# Minibinder design against a Rhizobium RelE/ParE family toxin

The target is a type II toxin-antitoxin system RelE/ParE family toxin from an unclassified Rhizobium.

Target sequence: MKVVLTLKAASDLRAINDYISLTDPNAALSIVRRLRASMRALGDMPERFSVLPGYEETGLRRRVEGNHLIIYEISLGRVYIVHVVHGASDLEALLRGRGREQPSDGG

Starting binder: NEEEEEEEKERKAYEELKKIYEKYLEKFEKLFGPDYLGEVGDKLSIIFFQYYFQALLVDEDDPDFDELFKDFEETLEELIEEAKKKKKQ

Predicted complex (target, then binder):
């Protein structure tokens, strides 16, 4: 199954890389490469990971990689990476309102 | 080694996408001026990183790898055409 990185998830990854690079550029590179490998692997059996608790209606799922969460959904035969967040992040604050965010373009 | 192979793939993808990106930054500036480029520059840079990370999710010999560079260029052209429509209005 093809794995697609959304614009928002790309912004998250850039922010993660930039933040960690301030103190340890080699750690930043390693973490980003691990996240990328975990995202790539979601192309295989992506339904094996749980639906995100509290967001069951959205179909959002999560995969843990190290200290980060990869938030994704399966749509139209593809895996969309929606967000990448630190596990200690205030997930409720980041996803509040976004759990109901849908393309409202009906026409 | 594996680390060196990953570095080379990252460098190759970055360099190829950067050539397209810089060409279009220049086009945006010439068509719409530096103030407009300043307004949209962050969005364009995020789109650049989106395609860069996406390219690293596929193998170099996958046809989708080369298709991503064409898709990136098409996306930037669409943004130019949208901006032209706004200027005419």
């Amino acid at each position: 199954m093809k794995v697609v990185l959304t614009l928002k998830a790309a912004s998250d990854l850039r922010a993660i890389n930039d933040y960690i690079s301030l103190t340890d550029p080699n750690a930043a590179l390693s973490i980003v490469r691990r996240l990328r490998a975990s995202m790539r692997a979601l192309g295989d059996m992506p339904e094996r990971f749980s639906v995100l608790p509290g967001y069951e209606e959205t179909g959002l799922r999560r995969r843990v990689e190290g200290n980060h969460l990869i938030i994704y959904e399966i749509s139209l035969g593809r895996v969309y990476i929606v967000h990448v967040v630190h596990g200690a992040s205030d997930l409720e604050a980041l996803l509040r309102g976004r759990g109901r965010e849908q393309p409202s373009d009906g026409g | 080694n594996e680390e060196e192979e990953e570095e080379e793939k990252e460098r190759k993808a970055y360099e190829e996408l950067k050539k397209i990106y810089e060409k279009y930054l220049e086009k945006f500036e010439k068509l719409f001026g530096p103030d407009y480029l300043g307004e949209v520059g962050d969005k364009l840079s995020i789109i650049f990183f989106q395609y860069y990370f996406q390219a690293l999710l596929v193998d170099e010999d996958d046809p989708d790898f080369d298709e991503l560079f064409k898709d990136f260029e098409e996306t930037l052209e669409e943004l130019i055409e949208e901006a032209k429509k706004k200027k005419k209005q």

All structures and binding effects here are computed predictions that would need confirming by experiment.

## Round 1: L57V

With L57V, the binder's predicted hold on the target loosens sharply. L57, in the binder's second helix, rests against target R36 and R40, and the valine variant has no reliable bound structure. Arginine has a hydrocarbon stem that a nonpolar neighbor can lean on, and the shorter valine may fit it poorly. The starting design remains the running best.

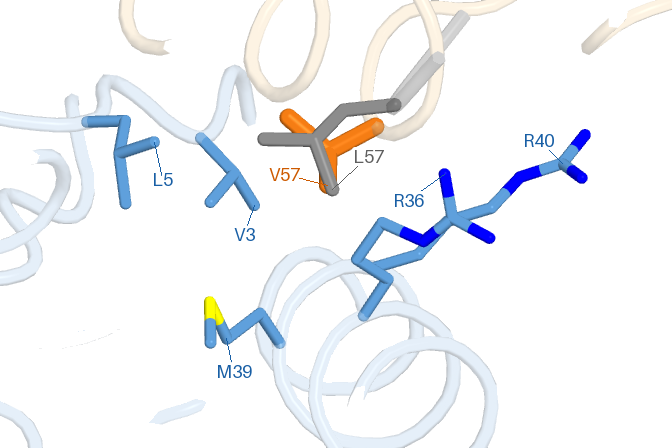
L57V near target R36, M39 and R40, with the old side chain gray, the new one orange and target residues blue. Only one of the repeated predictions is pictured each time, with dashes for its possible hydrogen bonds; only those that persist from model to model count as bonds in the text.

## Round 2: I46Y

Following I46Y, the binder is expected to bind far less tightly. I46, also in the second helix, sits against target S11 and R14. With tyrosine there, the complex cannot be modelled with confidence. A large, rigid ring is plausibly too much for this space on the target's helix. I46 stays.

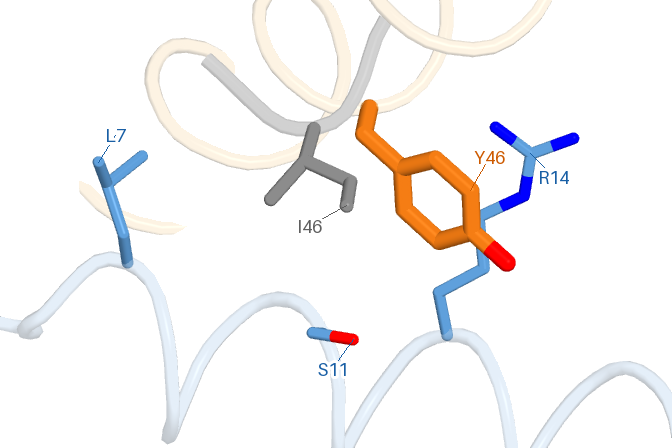
I46Y beside target L7, S11 and R14.

## Round 3: F53S

The F53S variant is predicted to bind the target better. In the second helix, F53 lies on a nonpolar patch formed by target L5, L13 and V32. Serine gives that up and instead touches target R36 and hydrogen-bonds to it. Binder Y52 also comes to rest on that arginine, while binder E6 and E10 lose their salt bridges to it.

Trading away hydrophobic contact is often costly, but here a small polar residue may let the arginine settle against the second helix. F53S joins the running best.

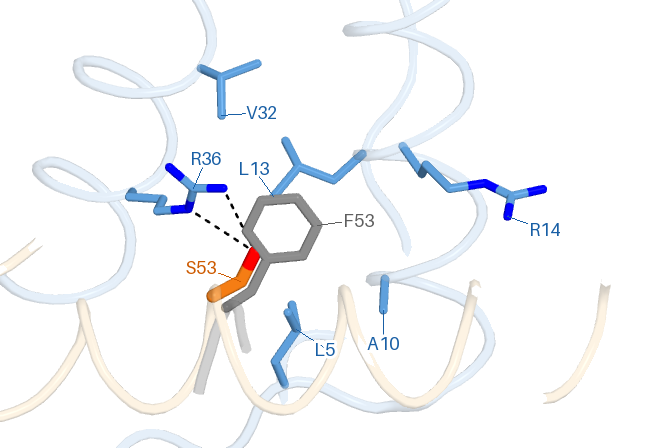
F53S among target L5, L13, V32 and R36.

## Round 4: L57V

Computed for L57V, this time with S53 in place: much weaker binding. The valine touches target R36 and R40, as leucine does, and also V3 and M39. Contacts alone do not explain the loss, though valine's branching close to the backbone suits a helix less well and could alter the fit. L57 is kept.

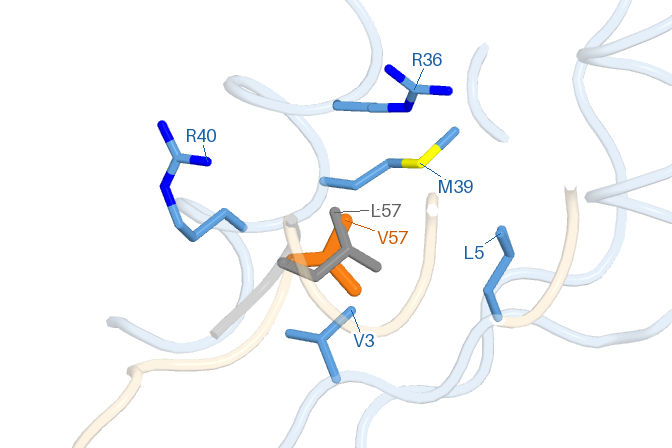
L57V with target V3, L5, R36, M39 and R40.

## Round 5: K9E

The K9E variant is set against the running best, and its predicted binding is inferior. K9, in the binder's first helix, puts a positive charge near target R40, so reversing it looks helpful on paper. Yet the glutamate forms no lasting contact with the target. Why removing the repulsion should hurt is unclear. K9 stays.

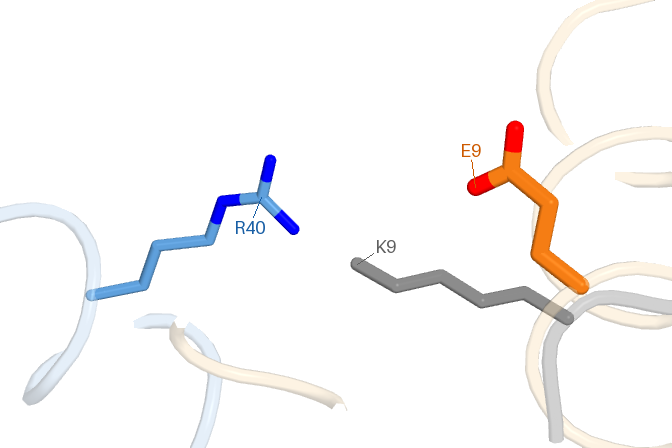
K9E near target R40.

## Round 6: L57Y

With L57Y, the modelled grip on the target weakens greatly. Leucine's contact with target R36 and R40 gives way to a complex with no dependable arrangement. Since the smaller valine also fares poorly, the site seems to need a particular shape, which a flat aromatic ring does not supply. The mutation is dropped.

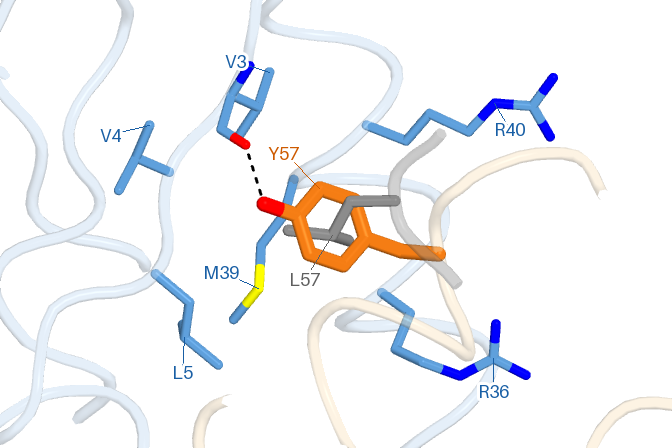
L57Y near target V3, L5, R36, M39 and R40.

## Round 7: E10W

Following E10W, the binder is predicted to bind much less tightly. E10, in the first helix, forms a salt bridge with target R33, and the tryptophan variant cannot be confidently placed on the target. The mutation removes a complementary charge and adds bulk, and this round cannot separate the two effects. E10 is retained.

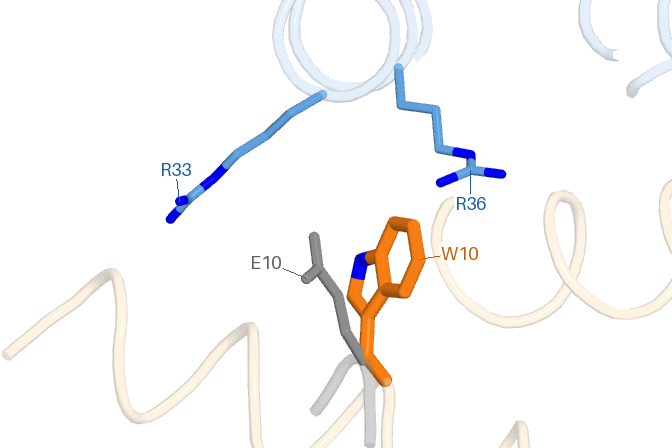
E10W beside target R33 and R36.

## Round 8: F49Y

The F49Y variant is expected to bind better. F49, in the second helix, lies against target L13 and R14. Tyrosine keeps both contacts and adds a hydrogen bond to target R36. The two side chains differ only by a hydroxyl, so that bond is the natural explanation. The running best now carries F53S+F49Y.

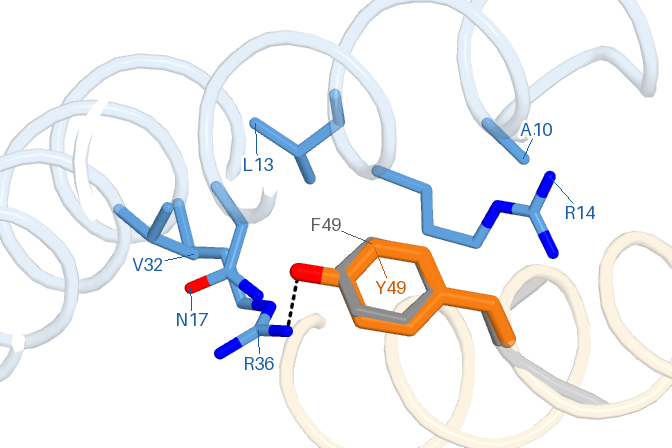
F49Y with target L13, R14 and R36.

## Round 9: S53D

Computed for S53D: far weaker binding. Serine's hydrogen bond to target R36 becomes a salt bridge, the aspartate touches target L5 and L13, and binder E10 regains its own bridge to R36. Farther along the helix, however, binder D42 and S45 lose their bonds to target R14, and binder I46 leaves target S11.

Pressing a charge against leucines is probably costly, and the distant losses suggest that the helix shifts. A new salt bridge need not be a net gain, and S53 stays.

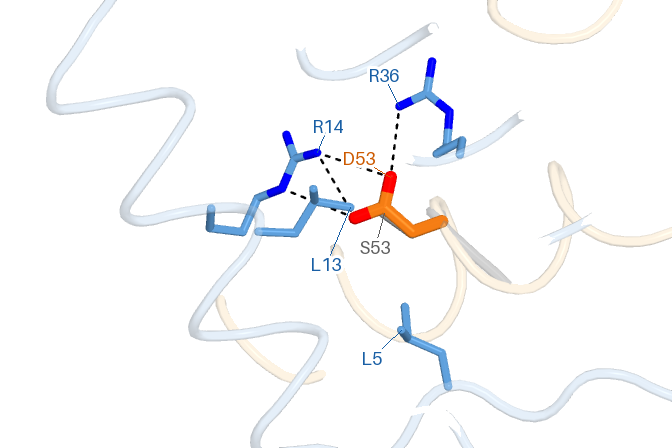
S53D among target L5, L13, R14 and R36.

## Round 10: D59P

Set against the running best, the D59P variant is indistinguishable in predicted binding. Position 59 is in the loop after the binder's second helix. The aspartate pairs with target R40 in the starting design, but in this comparison neither it nor proline keeps a stable contact. The pairing appears dispensable, and with nothing gained, D59 stays.

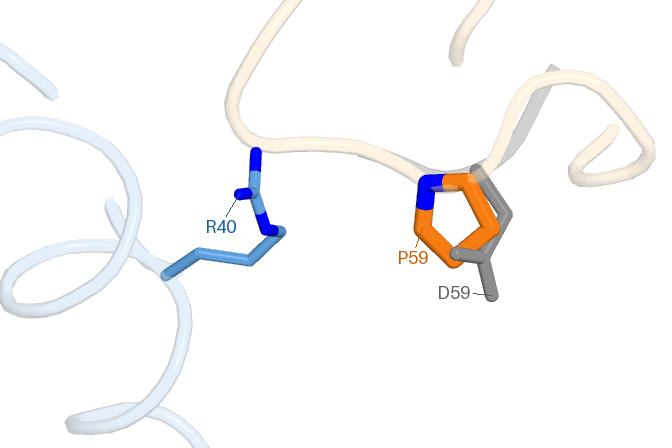
D59P near target R40.

## Round 11: S45Y

With S45Y, the binder's computed hold slackens considerably. S45, in the second helix, hydrogen-bonds to target R14. Tyrosine leans on that arginine without the bond, and neighboring binder I46 loses its contact with it. The ring seems to disrupt two useful interactions while supplying a poorer one. S45 is kept.

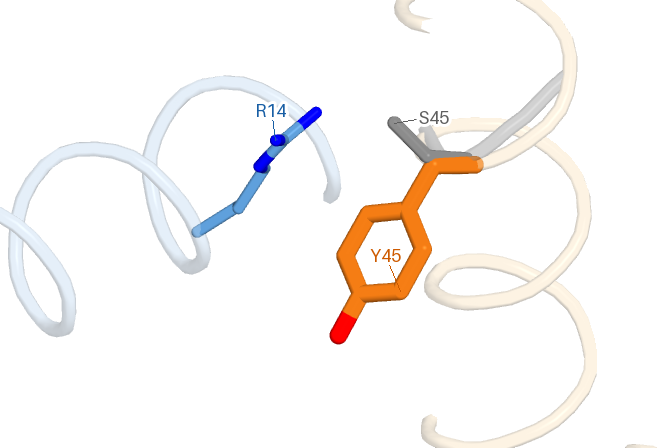
S45Y beside target R14.

## Round 12: E10Q

Following E10Q, the binder is expected to attach far less tightly. Glutamine is nearly the same shape as glutamate but, being neutral, cannot form the salt bridge with target R33. No trustworthy bound structure emerges. With bulk barely changed, the missing charge is the likely cause. The running best is unchanged.

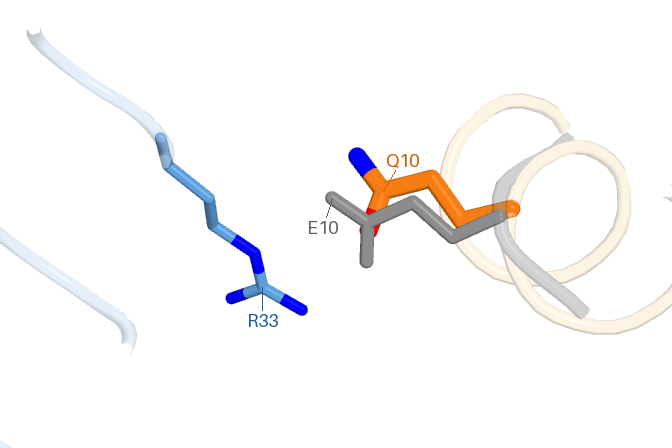
E10Q near target R33, with the variant laid onto the earlier design's pose.

## Round 13: Y49M

The Y49M variant is predicted to bind worse. Tyrosine touches target L13 and R14 and hydrogen-bonds to target R36, whereas methionine keeps only the R14 contact. A flexible chain with no hydroxyl apparently cannot span these residues as the ring does. Y49 remains.

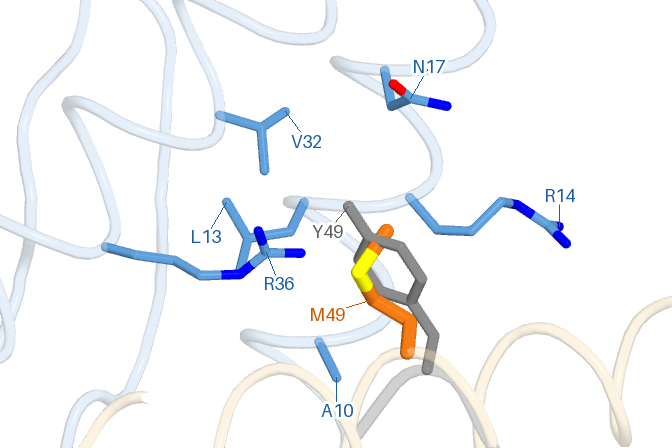
Y49M with target L13, R14 and R36.

## Round 14: Q54M

Computed for Q54M: much weaker binding. From the second helix, Q54 hydrogen-bonds to the backbone of target V3 and L5 and rests against V4, all in a strand. The methionine variant yields no convincing complex. Glutamine's amide can both donate and accept hydrogen bonds along a strand's edge, and methionine, though similar in length, presumably leaves those backbone groups unsatisfied. Q54 stays.

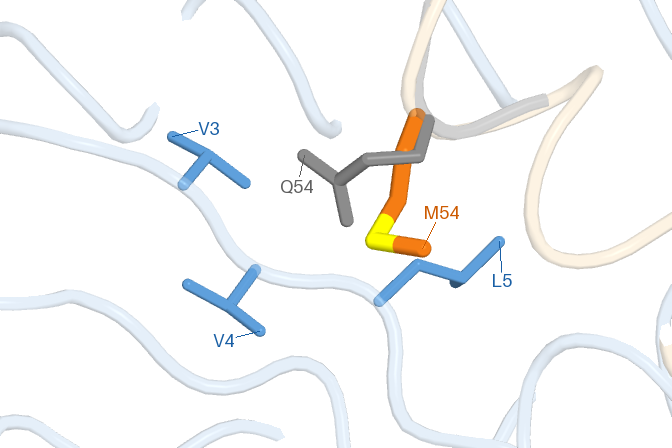
Q54M beside target V3, V4 and L5, with the variant laid onto the earlier design's pose.

## Round 15: E10A

Compared with the running best, the E10A variant is far inferior in predicted binding. The salt bridge to target R33 disappears, and alanine makes no persistent contact in its place. Large, similar-sized and small neutral replacements all fare badly, which points to the negative charge as what matters. E10 is kept.

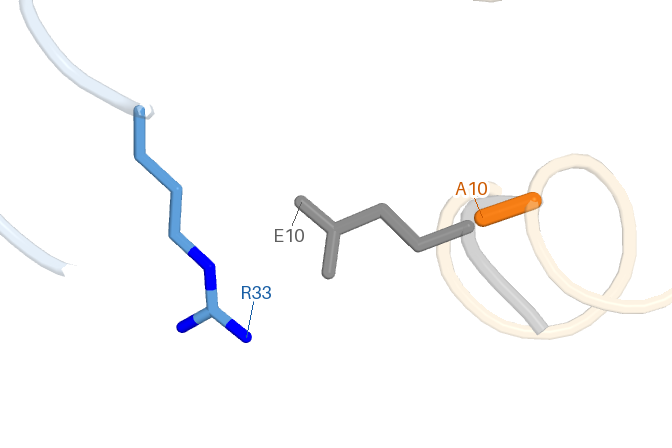
E10A near target R33.

## Round 16: I46L

With I46L, the predicted hold on the target tightens. In the running best, I46 touches target L7, S11 and R14. Leucine keeps all three and adds target A10, although binder L57 loses contact with target R40. Leucine has the same volume but branches farther from the backbone, which may fit this surface more closely and generally suits a helix. I46L is carried forward with F53S+F49Y.

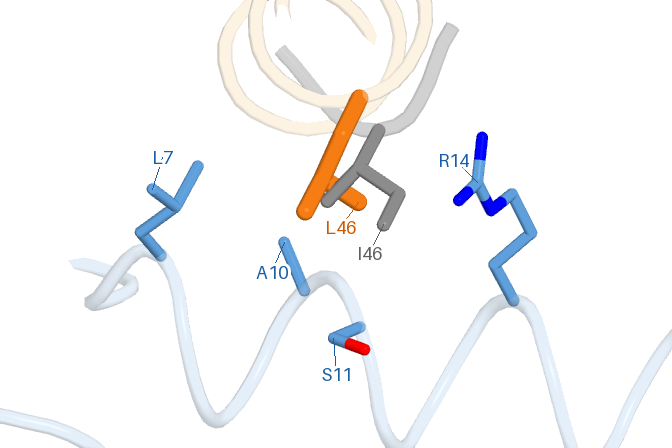
I46L against target L7, A10, S11 and R14.

## Round 17: S53P

Following S53P, the binder is predicted to bind far more weakly. Proline cannot make serine's hydrogen bond to target R36, and the variant's placement on the target is uncertain. Proline also lacks the backbone NH that a helix relies on, so it may distort the helix carrying most of the interface. S53 is retained.

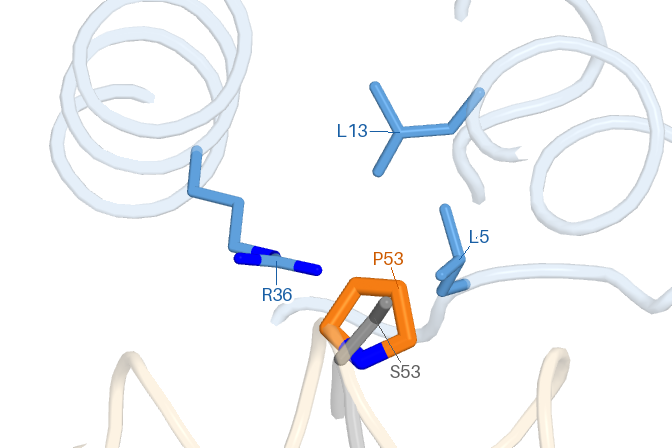
S53P near target L5, L13 and R36, with the variant laid onto the earlier design's pose.

## Round 18: L57W

The L57W variant is expected to bind much worse. L57 now rests on target R36 and M39, and with tryptophan no credible complex is obtained. Taken with valine and tyrosine, this suggests a snug site that tolerates neither a shorter branched side chain nor an aromatic ring. L57 stays.

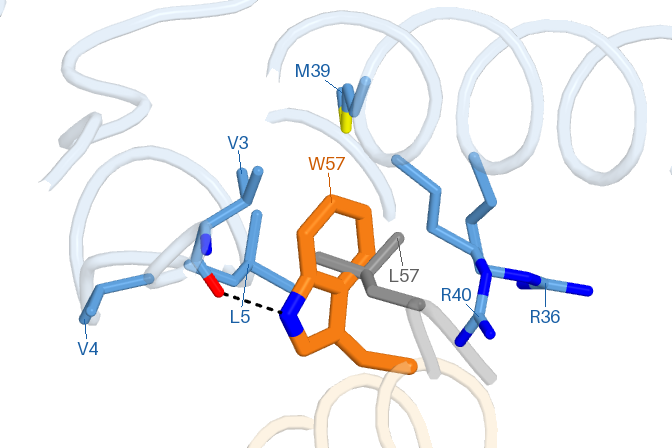
L57W near target V3, L5, R36, M39 and R40.

## Round 19: L46T

Computed for L46T: weaker binding. Leucine covers target L7, A10, S11 and R14. Threonine still touches S11 and gains a hydrogen bond to R14, but no longer reaches L7 or A10. Binder L57 recovers its contact with target R40. These gains apparently do not repay the lost nonpolar contact, and L46 is kept.

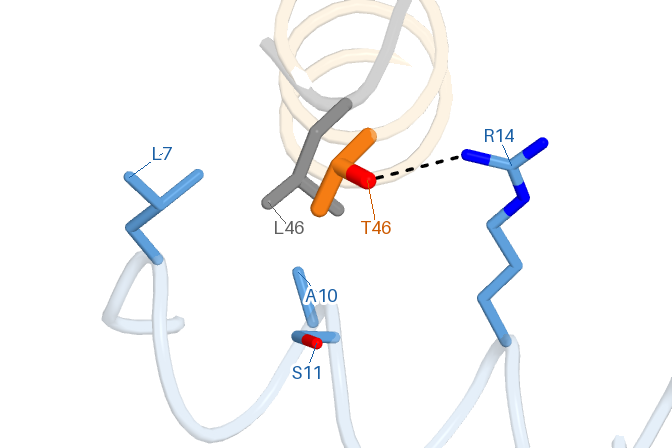
L46T beside target L7, A10, S11 and R14.

## The final design

The best design overall is the starting binder with I46L+F49Y+F53S. Its interface is modelled with confidence, and it is predicted to bind far better than the start.

Final binder: NEEEEEEEKERKAYEELKKIYEKYLEKFEKLFGPDYLGEVGDKLSLIFYQYYSQALLVDEDDPDFDELFKDFEETLEELIEEAKKKKKQ

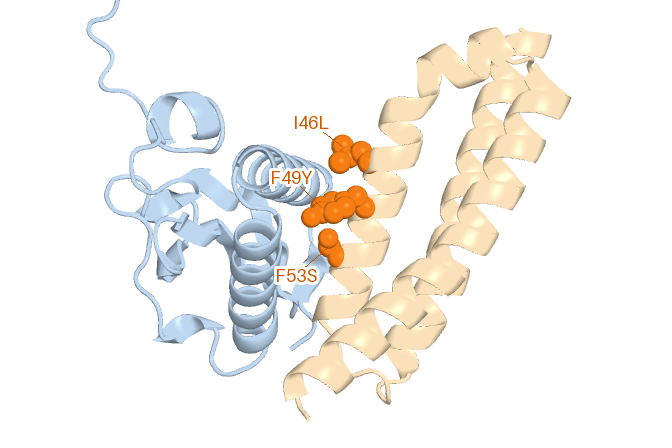
The whole final complex, with the target pale blue, the binder pale orange and the side chains that differ from the start as orange spheres.

## What the target wants from a binder

The predictions favor one main helix running from target R14 to R36 and the neighboring strand. At the R14 end, binder D42 supplies a salt bridge and S45 a small hydrogen-bonding side chain. Position 46 does best with a medium aliphatic residue, leucine ahead of isoleucine, covering target L7, A10, S11 and R14.

Around target R36, the predictions favor neutral hydroxyls: tyrosine at binder position 49, whose ring also covers target L13 and R14, and serine at 53. Binder L56 and L57 provide nonpolar contact with the same arginine, and leucine beats every alternative tried at 57.

At the strand, binder Q54 offers an amide to the backbone of target V3 and L5. Binder Q50 also bonds to the L5 backbone, though like D42 and L56 it is untested by mutation. From the first helix, glutamate at binder position 10 is strongly favored opposite target R33.

The changes to avoid are aromatic rings at binder positions 45, 46 and 57, threonine at 46, valine at 57, methionine at 49 or 54, aspartate or proline at 53, and loss of the charge at 10. Although the target's surface is rich in arginine, extra acid is not automatically rewarded: K9E and S53D both weaken predicted binding, and loop residue D59 can be replaced at little computed cost despite pairing with target R40 in the final model.